Researcher: The target is a spore photoproduct lyase family protein from Bacillus, possibly a single domain of it: GKTRFRFSVNADYVIKNFEPGTSPLANRIEAAGKIARAGYPLGFIVAPIYLHEGWQDGYYHMFERLDAELPLDVRDDITFEFIQHRFTKPA

The starting design is a 92-residue minibinder: QKRRKRWVEILFRALDAAVEIMEEVEEVAEEAEEDEEEEEEEERRALIRVAKRHARKLSKILSDHGGRDVDVTATPDADGIRIIVHIKRKKR

Structure prediction before any mutation:
Amino acid sequence: GKTRFRFSVNADYVIKNFEPGTSPLANRIEAAGKIARAGYPLGFIVAPIYLHEGWQDGYYHMFERLDAELPLDVRDDITFEFIQHRFTKPA
Amino acid sequence: QKRRKRWVEILFRALDAAVEIMEEVEEVAEEAEEDEEEEEEEERRALIRVAKRHARKLSKILSDHGGRDVDVTATPDADGIRIIVHIKRKKR
């Protein structure tokens, strides 16, 4: 079996406001698409989940972009990792 | 056919449920804030067990509901809990 490639994603609001200087979501999805077309299984990591105002819509939109922009066969074997920062008190 | 909105709905339901698990763990941890070191480690193990139990239930619900094999697991992470969702095409 082939190695699963993992890509970090988050809602557009989170990337723009809390990850300045990093690649926008569209670029991350494009890179993931190239890897998927090469025949590798994909995984996505959301670290951390951020409950910003409108977070439900923000994350739903993120999933819609992944659905719309990735090759259809990605859906047949994909992972998502959702990470919480709980055991330390974040600032 | 394969692009039915069920895939996005499965993902969102998994995320929403993951948030609920994380909030429940946080509430329990806040109540135990005054614990001694020995009880603190035991509490951490208990919280992980609770999260794993919810993940198993979620796996069944999403698989039954979504027309795909969905495996949800919970593991400890340095900063808290990691919820892992693996979605595969059903073999049947």
């Amino acid at each position: 079996g082939k190695t699963r490639f993992r890509f970090s994603v988050n809602a557009d609001y989170v990337i723009k406001n809390f990850e300045p200087g990093t690649s926008p979501l569209a670029n991350r999805i494009e890179a993931a698409g190239k890897i998927a077309r090469a025949g590798y299984p994909l995984g996505f990591i959301v670290a951390p989940i951020y409950l910003h105002e409108g977070w439900q819509d923000g994350y739903y939109h993120m999933f819609e972009r992944l659905d719309a922009e990735l090759p259809l066969d990605v859906r047949d074997d994909i992972t998502f990792e959702f990470i919480q920062h709980r055991f330390t008190k974040p600032a | 056919q394969k692009r039915r909105k069920r895939w996005v709905e499965i993902l969102f339901r998994a995320l929403d449920a993951a948030v609920e698990i994380m909030e429940e763990v946080e509430e329990v941890a806040e109540e135990a804030e005054e614990d001694e070191e020995e009880e603190e480690e035991e509490e951490r193990r208990a919280l992980i067990r609770v999260a794993k139990r919810h993940a198993r239930k979620l796996s069944k619900i999403l698989s039954d509901h979504g027309g795909r094999d969905v495996d949800v697991t919970a593991t400890p992470d340095a900063d808290g809990i990691r919820i892992i969702v693996h979605i595969k095409r059903k073999k049947r």

Where do they meet?

Modeller: All structures and binding effects here are computed predictions, not measurements. The binder's first helix lies on a largely hydrophobic patch that includes target I49, W55, Y59, Y60, F63, F80 and F82. Its second strand pairs, backbone to backbone, with target D76 through Q84, and the preceding loop reaches target H85, R86 and F87.

Researcher: What does V25A/I83A/R89I do?

Modeller: Binder V25 has no lasting contact, I83 pairs with target F82, and R89 makes a backbone hydrogen bond and a salt bridge with target D76. The design is predicted to bind worse than the start. The pose shifts, with A83 pairing to target Q84 and I89 to target I78. This slipped strand register may explain the loss.

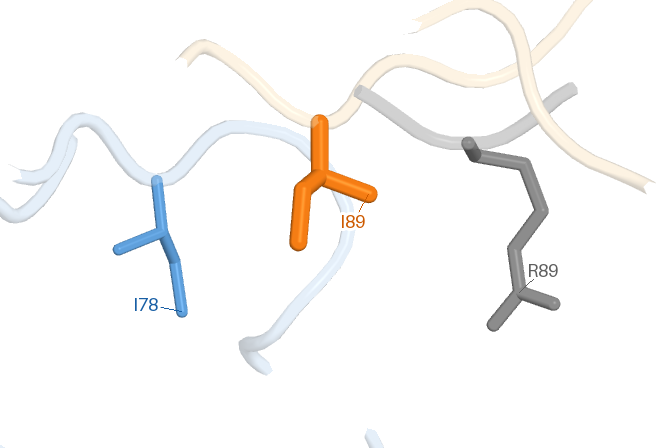
R89I near target I78, with the old binder overlaid on the new pose, the old side chain gray, the new one orange and the target blue. Dashes in these pictures mark polar contacts in a single prediction; some don't hold up in repeat predictions, and the text doesn't count them.

Researcher: And E23Y/E30D?

Modeller: These helix glutamates only graze target L51 and R86, respectively. The predicted effect is neutral. Y23 rests against target L51, but the binder loses contacts with target F87, so the changes may offset each other.

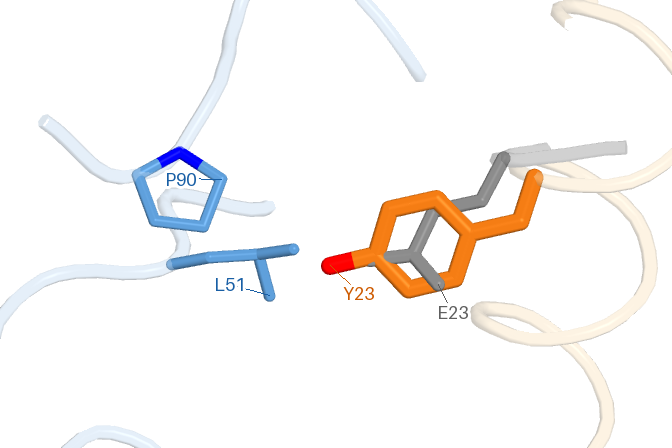
E23Y with target L51 and P90.

Researcher: What about L15W/I83R?

Modeller: Binder L15 sits among target I49, Y59, F63 and F82, and I83 pairs with that same F82. This design is predicted to bind more weakly. W15 also reaches target W55 and Y60, and R83 leans on target F82, but binder V8 and F12 lose contacts. The added bulk may unseat that part of the helix.

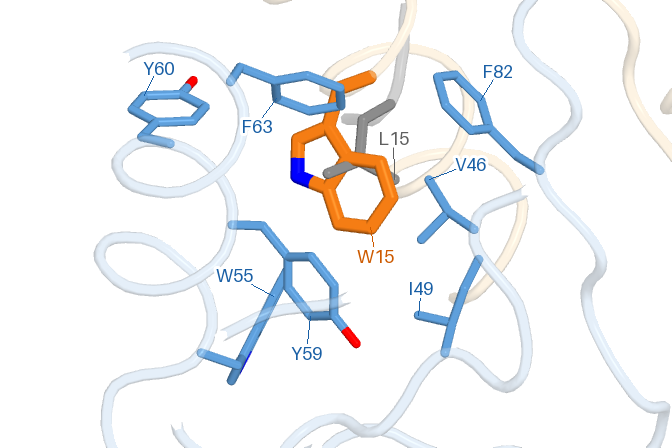
L15W among target I49, W55, Y59, Y60, F63 and F82.

Researcher: How does R3L/D79E fare?

Modeller: Both are loop positions. Binder R3 has no stable partner, while D79 touches target H85 and shares backbone hydrogen bonds with target R86 and F87. Predicted binding is about the same. L3 stays free and E79 only skims the target, suggesting that those bonds are dispensable here.

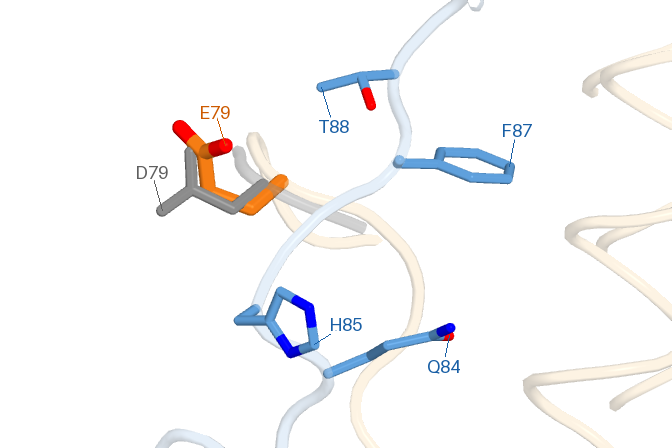
D79E with target Q84, H85, F87 and T88.

Researcher: And A14Q/I87M?

Modeller: Binder A14, on the helix, grazes target F82, and I87 pairs with target I78. The predicted effect is negative. Q14 gains nothing, M87 adds packing against target I78, and binder R68 loses its salt bridge to target D76. A polar glutamine may suit the aromatic patch poorly, though either substitution could be responsible.

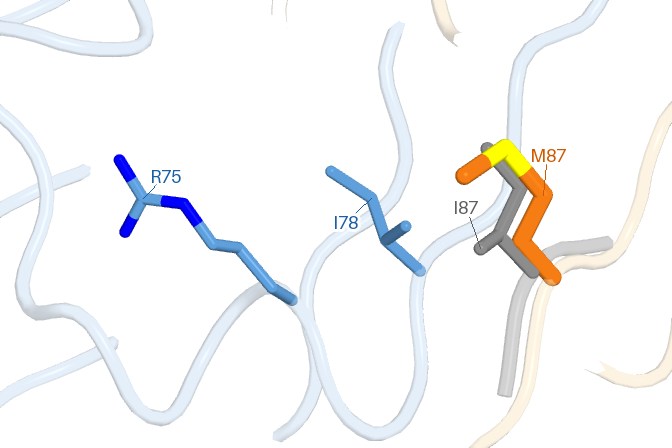
I87M with target R75 and I78.

Researcher: What happens with E33D/G80D?

Modeller: Binder E33 brushes target K89, and G80, opening the second strand, brushes target Q84, R86 and F87. The design is predicted to bind about as well as the start. Neither aspartate finds a firm partner, and binder D79 loses contacts, again without evident cost.

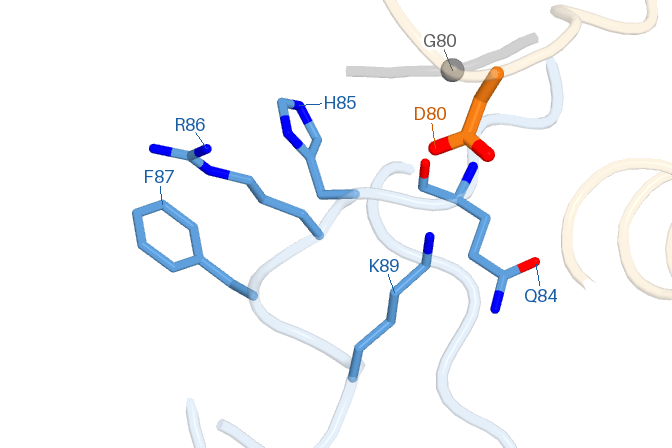
G80D with target Q84, H85, R86 and F87.

Researcher: And V19F/L47F/I87A?

Modeller: Binder V19 touches target I49, L51 and W55. L47, on the second helix, meets target F87, and I87 pairs with target I78. The design is predicted to bind worse. F19 spreads to target Y50 and Y59, while F47 and A87 keep the old contacts, but binder M22 leaves target F82. Crowding at position 19 or a cavity at 87 could be the cause.

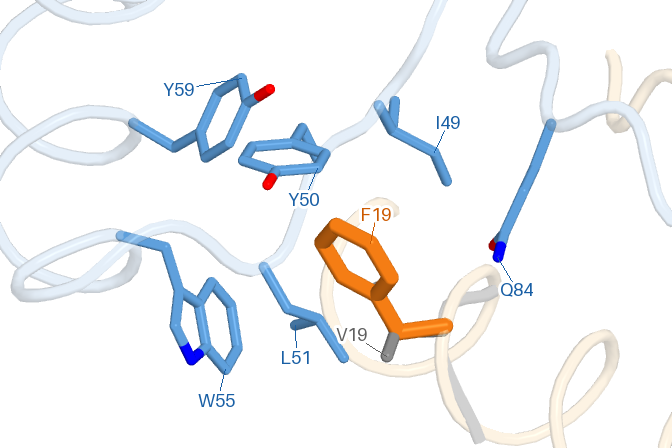
V19F among target I49, Y50, L51, W55 and Y59.

Researcher: What does R68Y/D77S/D79E do?

Modeller: Binder R68, on the first strand, hydrogen-bonds to the backbone of target R75 and forms a salt bridge with target D76. Binder D77 grazes target I83, and D79 holds the target loop. The predicted effect is neutral. Y68 retains only packing on target R75, S77 has no steady partner, and E79 keeps target H85 and R86. The arginine's polar contacts appear replaceable.

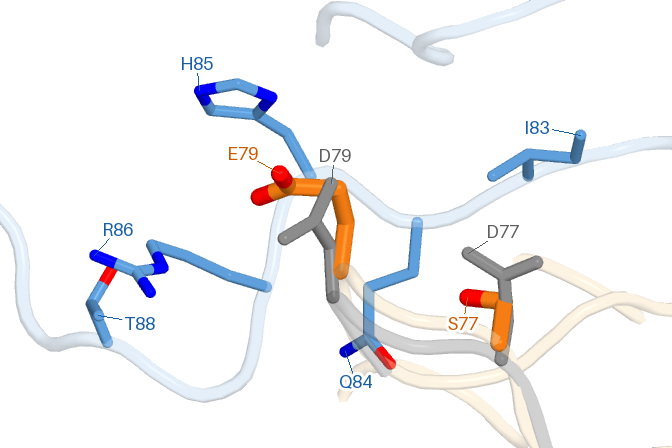
D79E and D77S with target I83, Q84, H85 and R86.

Researcher: How about W7F/L11A?

Modeller: In the starting design, still the best design so far, W7 lies against target D67, R75 and I78. L11, a helical turn away, touches target F63 and F80. The new design is predicted to bind more tightly, and both substitutions carry forward. F7 and A11 keep those partners, binder F7 and I87 now reach target F80, and L15 reaches target W55. Smaller side chains may let the helix settle closer, though neither substitution can be credited alone.

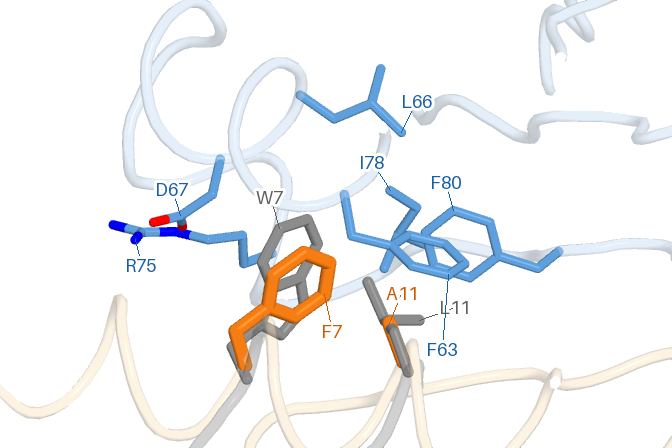
W7F and L11A with target F63, D67, R75, I78 and F80.

Researcher: On that background, what about R82A/V85K?

Modeller: Binder R82 touches target I83 and forms a salt bridge with target E81. V85 pairs with target F80 and rests on target F82. The design is predicted to bind far worse. No reliable bound arrangement emerges, so the new contacts are unknown. Burying a charged lysine against an aromatic patch is a plausible cause, as is losing the salt bridge.

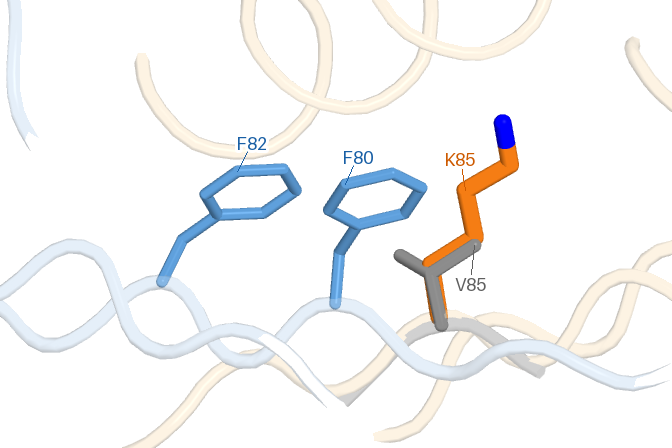
V85K with target F80 and F82.

Researcher: And M22L/E30D/R89L?

Modeller: Binder M22 spans target F82, I83 and Q84, E30 brushes target R86, and R89 pairs with target D76. Predicted binding roughly matches the best design so far. L22 keeps only target Q84, D30 is free, and L89 preserves the pairing, which evidently does not require arginine.

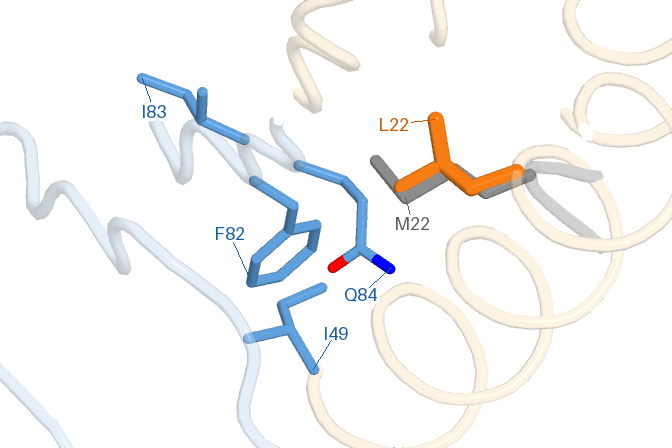
M22L with target I49, F82, I83 and Q84.

Researcher: What about A14L/R89M?

Modeller: Binder A14 lies just within reach of target F82, and R89 both pairs with and rests on target D76. This design is predicted to bind more weakly. L14 and M89 keep those contacts, while binder D16 loses a hydrogen bond to target Q56 and R68 loses packing on target R75. Both designs that enlarge position 14 fare worse, hinting at limited room, but neither isolates it.

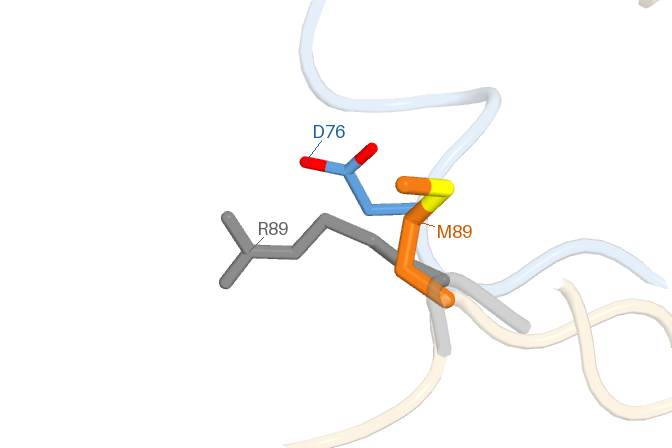
R89M with target D76.

Researcher: And R3A/D79E?

Modeller: Here binder R3 grazes target D76, and D79 touches target F87 and bonds to its backbone. The predicted effect is neutral. A3 makes no lasting contact, and E79 moves to target H85 and T88. This loop seems to tolerate several arrangements.

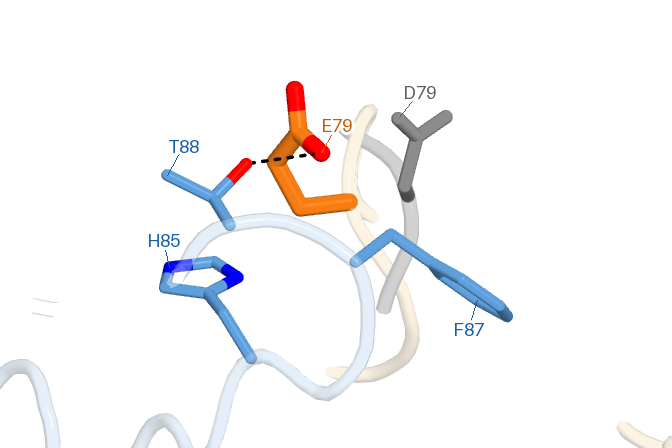
D79E with target H85, F87 and T88.

Researcher: How does D79W/H86W fare?

Modeller: Binder D79 holds target F87, while H86 lies over target T79 and hydrogen-bonds to target R4 and D77. Predicted binding is essentially unchanged. W79 merely skims target Q84 and R86, and W86 keeps target D77 and T79 but loses R4. The large rings apparently find no new surface to bury.

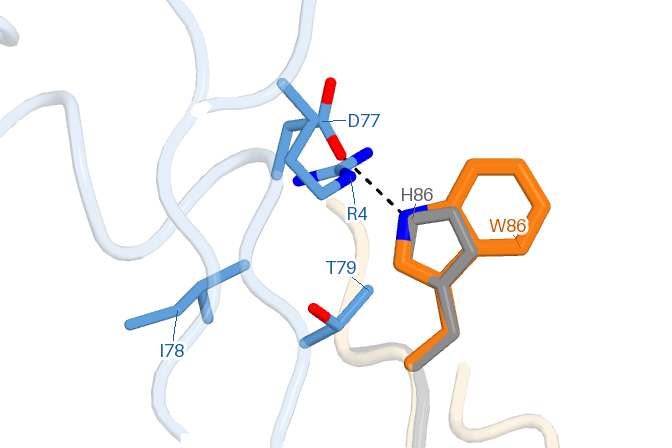
H86W with target R4, D77, I78 and T79.

Researcher: And F12M/R82K/I84N?

Modeller: Binder F12 sits among target Q56, Y59, Y60 and F63. R82 and I84 both touch target E81, the arginine through a salt bridge. The design is predicted to bind about equally well. M12 and K82 keep the same partners, probably because they preserve hydrophobicity and charge, while N84 makes only glancing contact.

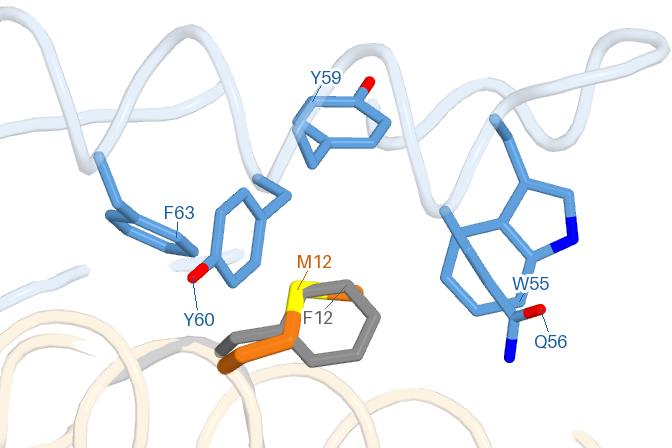
F12M among target Q56, Y59, Y60 and F63.

Researcher: What does V19I/R68Y/G80H do?

Modeller: Binder V19 touches target I49, L51 and W55, R68 bonds to target R75, and G80 brushes target Q84, R86 and F87. The design is predicted to bind better and becomes the best design so far. I19 keeps target I49 and W55, and Y68 only grazes target R75. H80 lies against target I83, Q84 and H85, hydrogen-bonding to that histidine, and the backbones of binder D77 and A78 bond to target R86. G80H is a plausible contributor, since aspartate found little contact there, but its effect is not isolated.

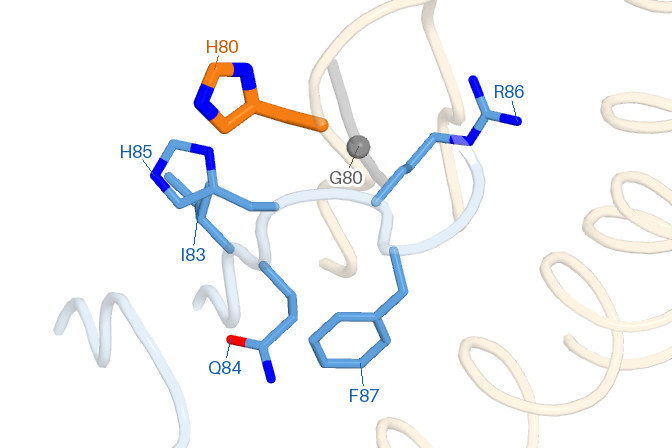
G80H with target I83, Q84, H85, R86 and F87.

Researcher: Which design is best overall?

Modeller: The one carrying W7F/L11A/V19I/R68Y/G80H, which has a confidently modelled interface and is predicted to bind more tightly than the start: QKRRKRFVEIAFRALDAAIEIMEEVEEVAEEAEEDEEEEEEEERRALIRVAKRHARKLSKILSDHGGYDVDVTATPDADHIRIIVHIKRKKR

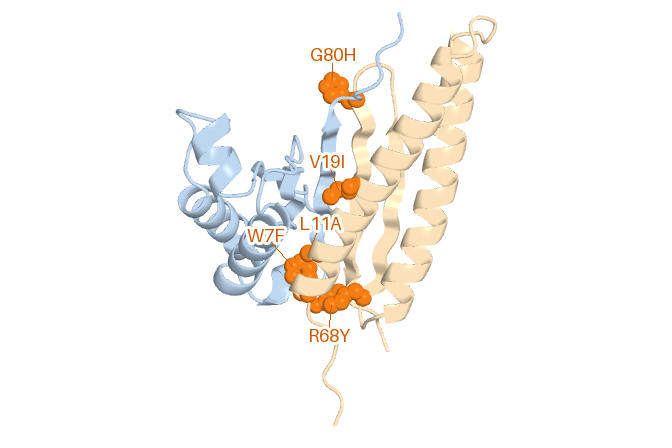
The final complex, with the target pale blue, the binder pale orange and the substituted side chains as orange spheres.

Researcher: So what does this target want from a binder?

Modeller: The predictions favor a hydrophobic helix face fitted to the patch around target F63, F80 and F82. In the binder, that means F7 with a small A11, aliphatic V8, L15 and I19, phenylalanine or methionine at 12, and probably alanine at 14. They also favor a strand paired in register through binder positions 81, 83, 85, 87 and 89, with hydrophobic I83, V85 and I87, a positive residue at 82 facing target E81, and histidine at 80 beside target H85.

They argue against larger residues at binder position 14, bulky aromatics at 15 or 19, alanine at 83 or 87, and above all lysine at 85 combined with loss of the charge at 82. Each warning comes from substitutions made together. Binder positions 3, 30, 33 and 79 appear tolerant, and a side chain that touches more of the target does not necessarily improve predicted binding.